The target is the VapC ribonuclease R02377 of Rhizobium meliloti: MSFVDGSVIVAILNEEPGFEELEKRLSDADGKLCVSPLVRFEAVAALTRLRIIATKGKADRSDLIGEARELVDSFIQALSASEVTIDSHTGVRALDAMARYGKVAGHPAALNLGDCFAYAAAKESGLTLIYKGNDFSQTDLG

The starting design is a 65-residue helical minibinder: MTEREREIARELTERAERLSKHMSVRETAEELFSYIRRVVSDPKIPMRFRLLVLRVLFRELLKRN

Predicted complex (target, then binder):
Amino acid sequence: MSFVDGSVIVAILNEEPGFEELEKRLSDADGKLCVSPLVRFEAVAALTRLRIIATKGKADRSDLIGEARELVDSFIQALSASEVTIDSHTGVRALDAMARYGKVAGHPAALNLGDCFAYAAAKESGLTLIYKGNDFSQTDLG
Amino acid sequence: MTEREREIARELTERAERLSKHMSVRETAEELFSYIRRVVSDPKIPMRFRLLVLRVLFRELLKRN
Repeated sequence: MSFVDGSVIVAILNEEPGFEELEKRLSDADGKLCVSPLVRFEAVAALTRLRIIATKGKADRSDLIGEARELVDSFIQALSASEVTIDSHTGVRALDAMARYGKVAGHPAALNLGDCFAYAAAKESGLTLIYKGNDFSQTDLG
Repeated sequence: MTEREREIARELTERAERLSKHMSVRETAEELFSYIRRVVSDPKIPMRFRLLVLRVLFRELLKRN
């Protein structure tokens, strides 16, 4: 079973360099794919921001968010992915990740908020973490 | 990318162009999402084709804004 970081969703949809390899990893993954509510949130926010830039701020933001939500929902359906819960235990593990690998801790991995929760979700269930580029390469999940 | 995948991408692009001649950007997006939902929910369609359809949709949404 594998946990999919939100950077993967954005990289594939936006056809960023290396997205073909990410698609192959998703197709070749053993077992179920998983996301979290935070992955969903961050993907929607990133796709909305890309469209705000493309429309030079002139498009209706509520429409852009709604379309990004449908796009991310459709992407998750295309993966047949399940959604894992974020609860207080996940929060404690995300704080541990921040202390160990976080940007605020000065660690080279420089994990931000979303990274710490992706790390925590993967660690909590013993999952493989699927991520873009080198986002987690300097952690024990890399 | 296979020739079938390129054909799907071309068909979606042409559909978006036809719809946009007579519809707003919002209405065109709504019609494209309606079409896409049937594809992405079908387990008989390989994942890479389901993802391709979504990549083409986002590409069209970026172009039309």

The site is largely helical. Its nonpolar surface includes target Leu13, Leu26, Leu47, Leu71, Phe75, Ala78 and Leu79, and its charged residues include Glu15, Glu23, Arg51, Asp63, Glu67 and Glu70. The binder meets it with helices 2 and 3. Every structure and binding outcome here comes from prediction, and none from measurement. Replacements are always in the binder, and each mutant is built on the running best, initially the starting design.

Mutant 1 has histidine in place of Leu51 and isoleucine in place of Phe58, both in helix 3. The leucine lies against target Glu23, Phe75 and Leu79, and the phenylalanine among target Leu13, Asn14, Leu47, Leu50, Arg51 and Leu71. Binding after these replacements is predicted to be far weaker. No reliable pose emerges, but a more polar residue and a smaller one plausibly cover these nonpolar patches poorly.

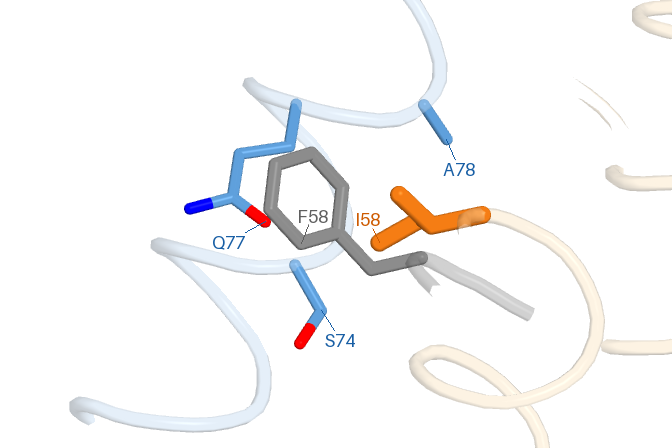
Isoleucine (orange) in place of Phe58 (gray), with target Ser74, Gln77 and Ala78 (blue) and the old binder overlaid on the new pose. These views use one predicted model apiece and draw its polar contacts as dashes; only those that persist from model to model count as bonds in the text.

Mutant 2 has histidine in place of Arg26, which pairs with target Asp63 from helix 2, and lysine in place of Arg50, which hydrogen-bonds to the backbone of target Ala78. When these enter the design, predicted binding improves slightly, giving a new running best. His26 rests against target Asp63 and hydrogen-bonds to Glu67, perhaps offsetting the backbone bond lost by the lysine, which still touches target Ala78.

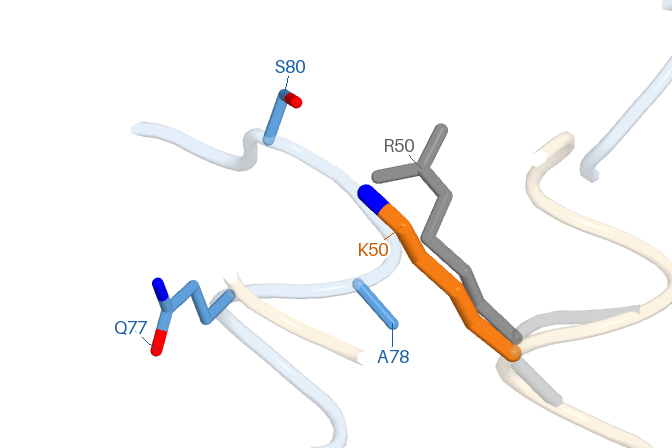
Lysine in place of Arg50, with target Gln77, Ala78 and Ser80.

Mutant 3 has leucine in place of Arg48, which grazes target Ser27, and tyrosine in place of Phe58, among the target's leucines. There is probably no real difference in predicted affinity, and neither is kept. The new leucine meets target Glu23 and Ser27. The tyrosine hydrogen-bonds to target Asn14 but leaves target Leu50 and Arg51, possibly an even trade.

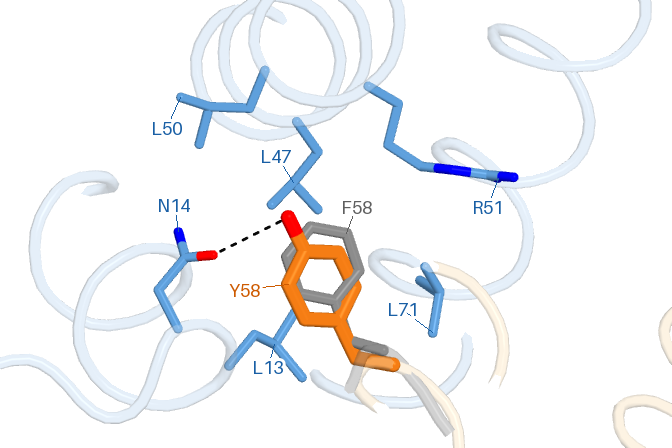
Tyrosine in place of Phe58, with target Leu13, Asn14, Leu47 and Leu71.

Mutant 4 again has tyrosine in place of Phe58, now with lysine in place of Leu62, which lies against target Arg51. Modelled target engagement is comparable to that of the running best, which stands. The tyrosine contacts target Leu13, Asn14, Arg51 and Leu71 without the hydrogen bond, and the lysine only brushes target Asn14 and Arg51. Either aromatic ring apparently suits this patch.

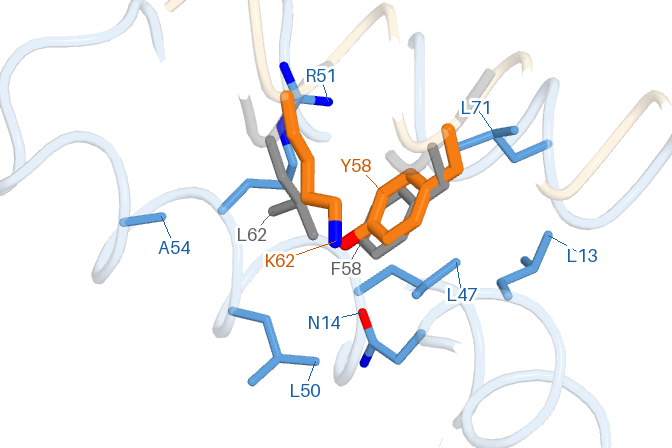
Tyrosine in place of Phe58 and lysine in place of Leu62, with target Leu13, Asn14, Arg51 and Leu71.

Mutant 5 has phenylalanine in place of Met47, which contacts target Leu26 and Leu79, and lysine in place of Arg55, which forms salt bridges with target Glu15 and Glu23. The computed verdict is neutral for binding, and neither is kept. The ring additionally reaches target Ser27 and Ala78, while the lysine loses the bridge to target Glu15, so the effects may cancel.

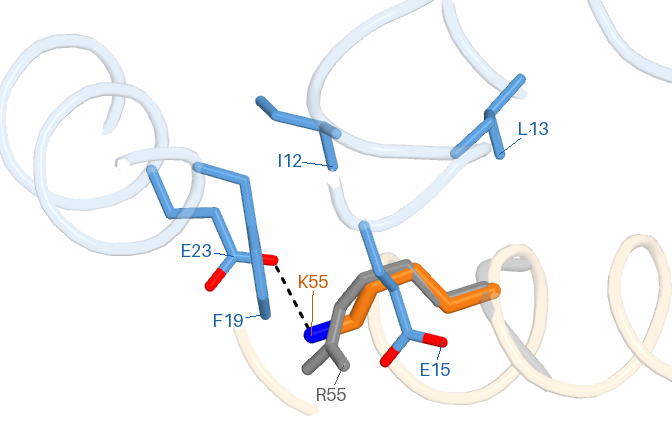
Lysine in place of Arg55, with target Ile12, Glu15, Phe19 and Glu23.

Mutant 6 has alanine in place of Ser41, which grazes target Gln77, and isoleucine in place of Leu61, which contacts target Arg51. Predicted binding is slightly stronger, and both are carried forward. The alanine remains peripheral and the isoleucine makes no lasting contact, but binder Leu54 gains target Leu71, and the backbone of binder Leu62 hydrogen-bonds to target Arg51. The benefit may be indirect, through a small adjustment of the helices.

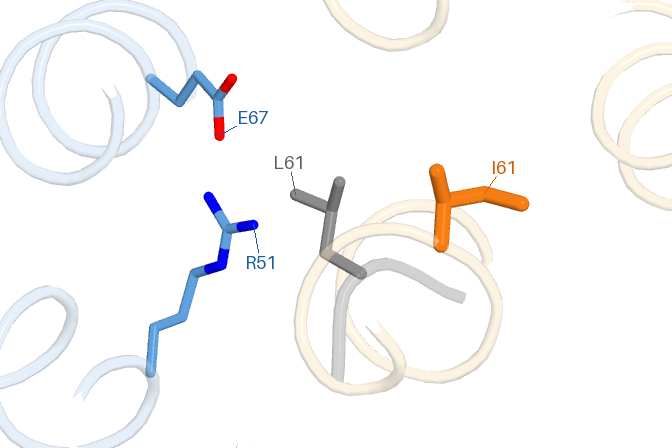
Isoleucine in place of Leu61, with target Arg51 and Glu67.

Mutant 7 has threonine in place of Ile36, tyrosine in place of Ala41 and tryptophan in place of Met47. The first two old residues skim target Ser74 and Gln77, respectively, and the methionine contacts target Leu26, Ser27 and Leu79. When these are introduced, predicted binding weakens, and they are dropped. The tryptophan keeps the methionine's partners, the tyrosine rests on target Gln77 and the threonine has no steady partner. Binder His26 loses target Asp63 and Glu67, which may contribute, but no single replacement can be blamed.

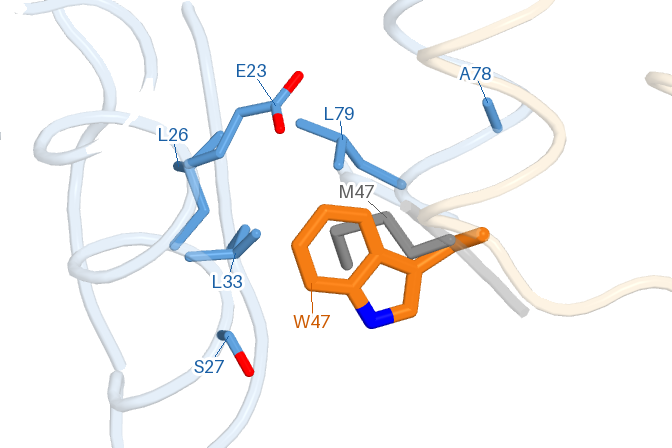
Tryptophan in place of Met47, with target Leu26, Ser27 and Leu79.

Mutant 8 has threonine in place of Leu54, which covers target Leu71, Ser74 and Phe75, and arginine in place of Lys63, which hydrogen-bonds to target Asn14. The prediction is a loss in affinity, so the running best stands. The threonine no longer reaches target Leu71, the arginine has no lasting contact, and binder His26 again disengages. A hydroxyl may be poorly suited to this largely nonpolar surface.

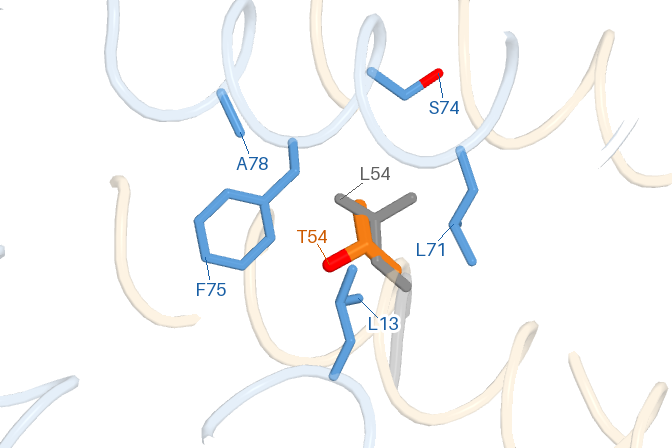
Threonine in place of Leu54, with target Leu71, Ser74 and Phe75.

Mutant 9 has isoleucine in place of Phe33, tyrosine in place of Phe58 and arginine in place of Lys63. Phe33, in helix 2, lies across target Glu67, Glu70 and Leu71, Phe58 occupies the leucine-rich patch, and Lys63 bonds to target Asn14. Modelled engagement is improved, and this becomes the running best. The isoleucine keeps the same partners, the tyrosine hydrogen-bonds to target Asn14, and the arginine stays free. Binder Leu54 also shifts from target Leu71 to Leu13. Since the latter two replacements appeared earlier without benefit, Ile33 or the combination may be responsible.

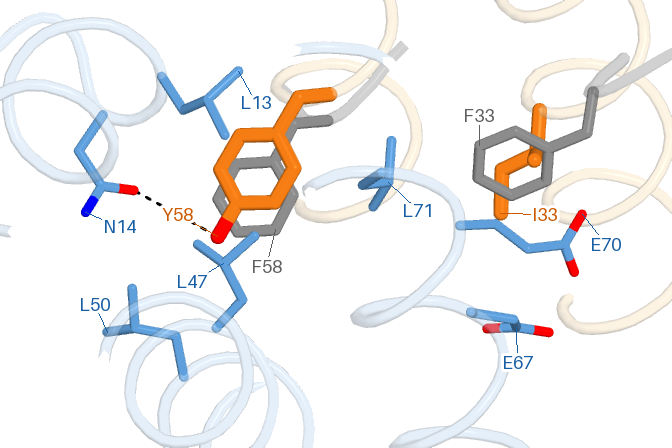
Tyrosine in place of Phe58 and isoleucine in place of Phe33, with target Leu13, Asn14, Glu67, Glu70 and Leu71.

Mutant 10 has aspartate in place of Met47, beside target Leu26 and Leu79, and tyrosine in place of Arg59, which pairs with target Glu15. The computed verdict is strongly destabilizing for binding, and both are dropped. The pose is uncertain, but placing a charge against leucines and removing a salt bridge could each be costly.

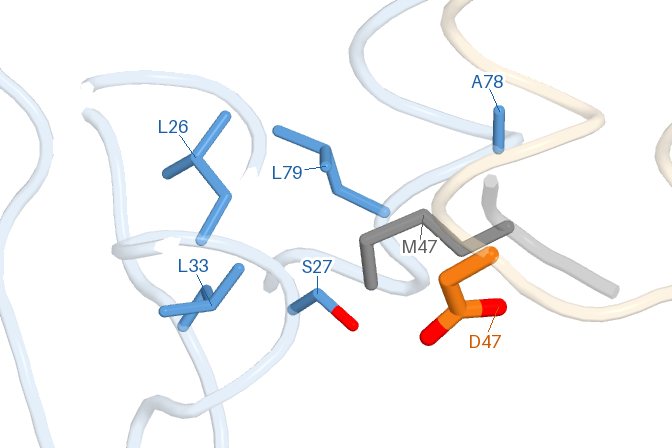
Aspartate in place of Met47, with target Leu26, Leu33 and Leu79.

Mutant 11 has tyrosine in place of Ile33, which contacts target Glu67, Glu70 and Leu71, and isoleucine in place of Lys50, which contacts target Ala78. Predicted binding is far weaker, and neither is kept. The pose moves: the new isoleucine retains target Ala78, but the tyrosine merely grazes target Ser74, and binder Arg37 loses its salt bridge to target Glu70. Phenylalanine was accommodated at position 33, so any fault there may lie with the hydroxyl more than the ring.

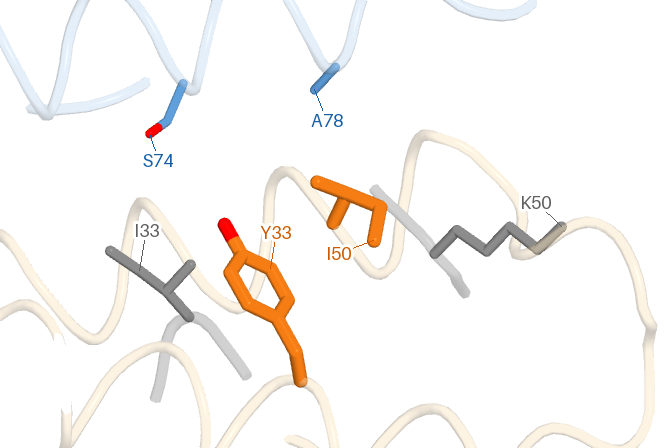
Tyrosine in place of Ile33 and isoleucine in place of Lys50, with target Ser74 and Ala78 and the old binder overlaid on the new pose.

Mutant 12 has valine in place of Arg64, which has no steady partner, and serine in place of the terminal Asn65, which touches target Ala54 and Thr55. When these enter the running best, predicted binding improves, and both are retained. The serine keeps target Ala54 and hydrogen-bonds to target Arg51, while the valine stays off the interface. The new bond may secure the terminus, though an indirect effect of the valine cannot be excluded.

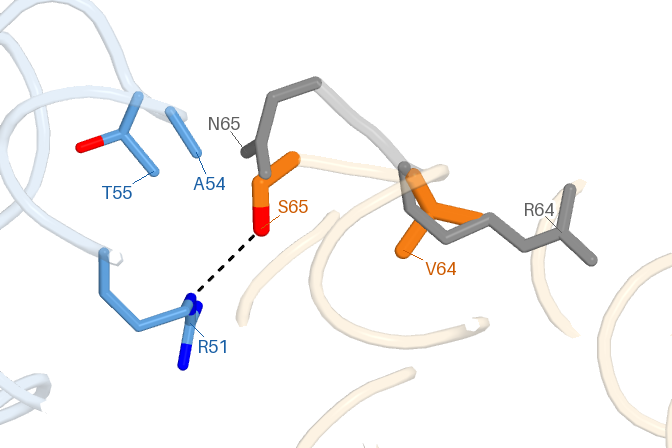
Serine in place of Asn65 and valine in place of Arg64, with target Arg51, Ala54 and Thr55.

Mutant 13 has arginine in place of Glu30, which sits near the like charges of target Glu67 and Glu70, and valine in place of Leu54, which contacts target Leu13, Ser74 and Phe75. Predicted affinity is probably no different, and the running best stands. The arginine only brushes target Glu67, and the valine skims target Leu13, Leu71 and Phe75. Relief of repulsion may balance looser packing.

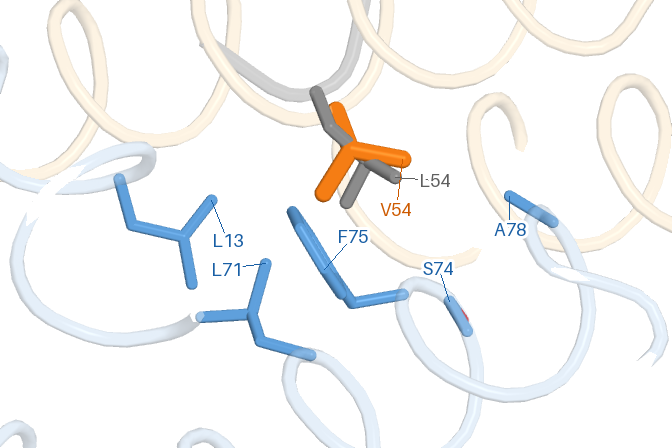
Valine in place of Leu54, with target Leu13, Leu71, Ser74 and Phe75.

Mutant 14 has methionine in place of Glu30, near the same target glutamates, and alanine in place of Leu57, which now lacks a steady contact. Modelled engagement is comparable, and neither is kept. The methionine lightly touches those glutamates and the alanine stays clear, while binder Tyr58 loses target Leu47. Repulsion at position 30 seems a minor cost.

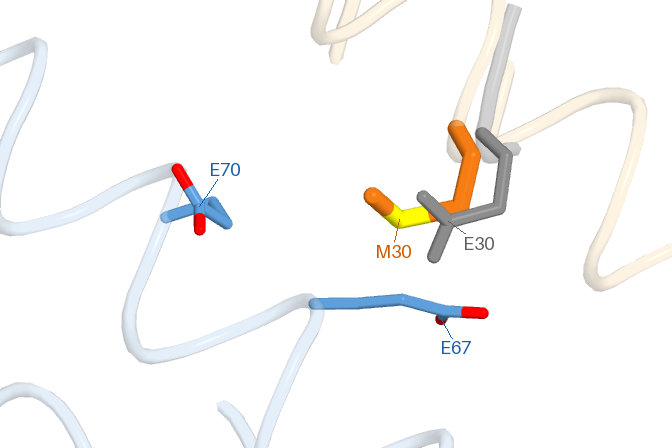
Methionine in place of Glu30, with target Glu67 and Glu70.

Mutant 15 has leucine in place of Lys50, beside target Ala78, and arginine in place of Leu51, against target Glu23, Phe75 and Leu79. The pair is computed to be strongly destabilizing for binding and is dropped. No dependable pose results. As in mutant 1, a polar side chain at binder position 51 is a likely cause, though neither mutant isolates it.

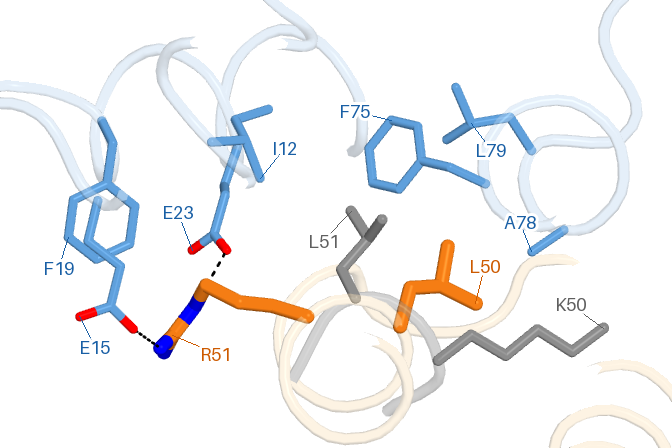
Arginine in place of Leu51 and leucine in place of Lys50, with target Glu23, Phe75, Ala78 and Leu79.

Mutant 16 restores arginine in place of His26, which contacts target Asp63 and Glu67, and serine in place of Ala41, which grazes target Gln77. Predicted binding is about the same, and the running best stands. The arginine regains its salt bridge to target Asp63 and the serine remains marginal, suggesting that both positions accept either residue.

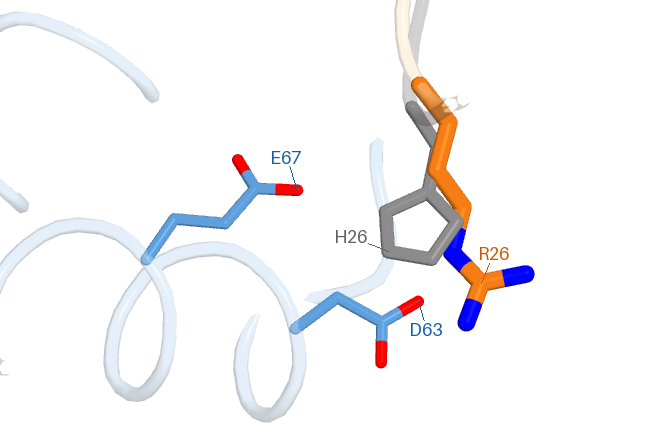
Arginine in place of His26, with target Asp63 and Glu67.

Mutant 17 has valine in place of Ile36, which skims target Leu71 and Ser74, and lysine in place of Leu62, against target Arg51. When these are introduced, predicted binding is essentially unchanged, and neither is kept. The valine has no lasting contact and the lysine only brushes target Asn14 and Arg51, so the original contacts probably contribute little.

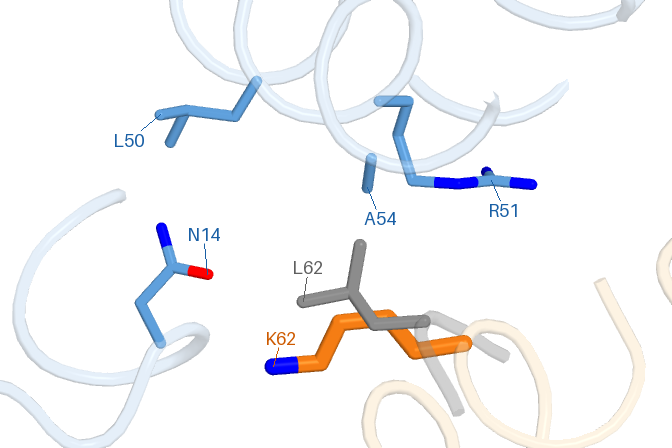
Lysine in place of Leu62, with target Asn14, Leu50, Arg51 and Ala54.

The best design overall is mutant 12, confidently modelled and predicted to bind far better than the start: MTEREREIARELTERAERLSKHMSVHETAEELISYIRRVVADPKIPMRFKLLVLRVLYREILRVS

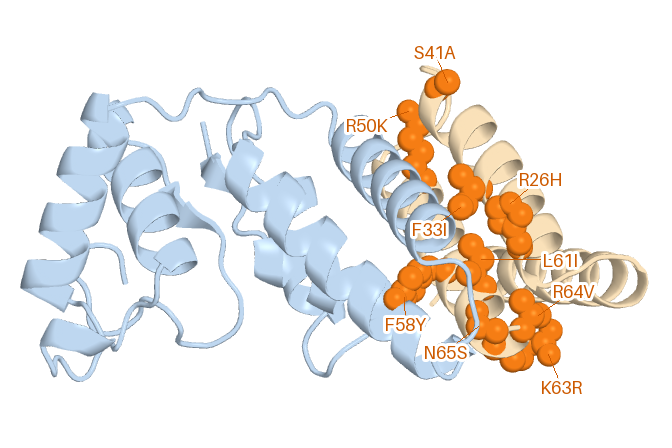
The final complex, with the target pale blue, the binder pale orange and side chains that differ from the start as orange spheres.

The predictions favor a nonpolar face on binder helix 3: methionine or phenylalanine at 47 against target Leu26 and Leu79, leucine at 51 and an aliphatic residue at 54 over target Phe75, and an aromatic ring at 58 among target Leu13, Leu47 and Leu71. Alongside, binder Arg55 pairs with target Glu15 and Glu23, and binder Arg59 with target Glu15. On helix 2, the favored design sets Ile33 against target Leu71, Arg37 against target Glu70 and Val40 against target Ala78, with histidine or arginine at 26 near target Asp63. Its small polar terminal residue bonds to target Arg51. Because replacements came in groups, individual effects remain inferences, but the predictions argue against polar or charged residues at binder positions 47, 51 and 54, and against tyrosine at 33 combined with isoleucine at 50.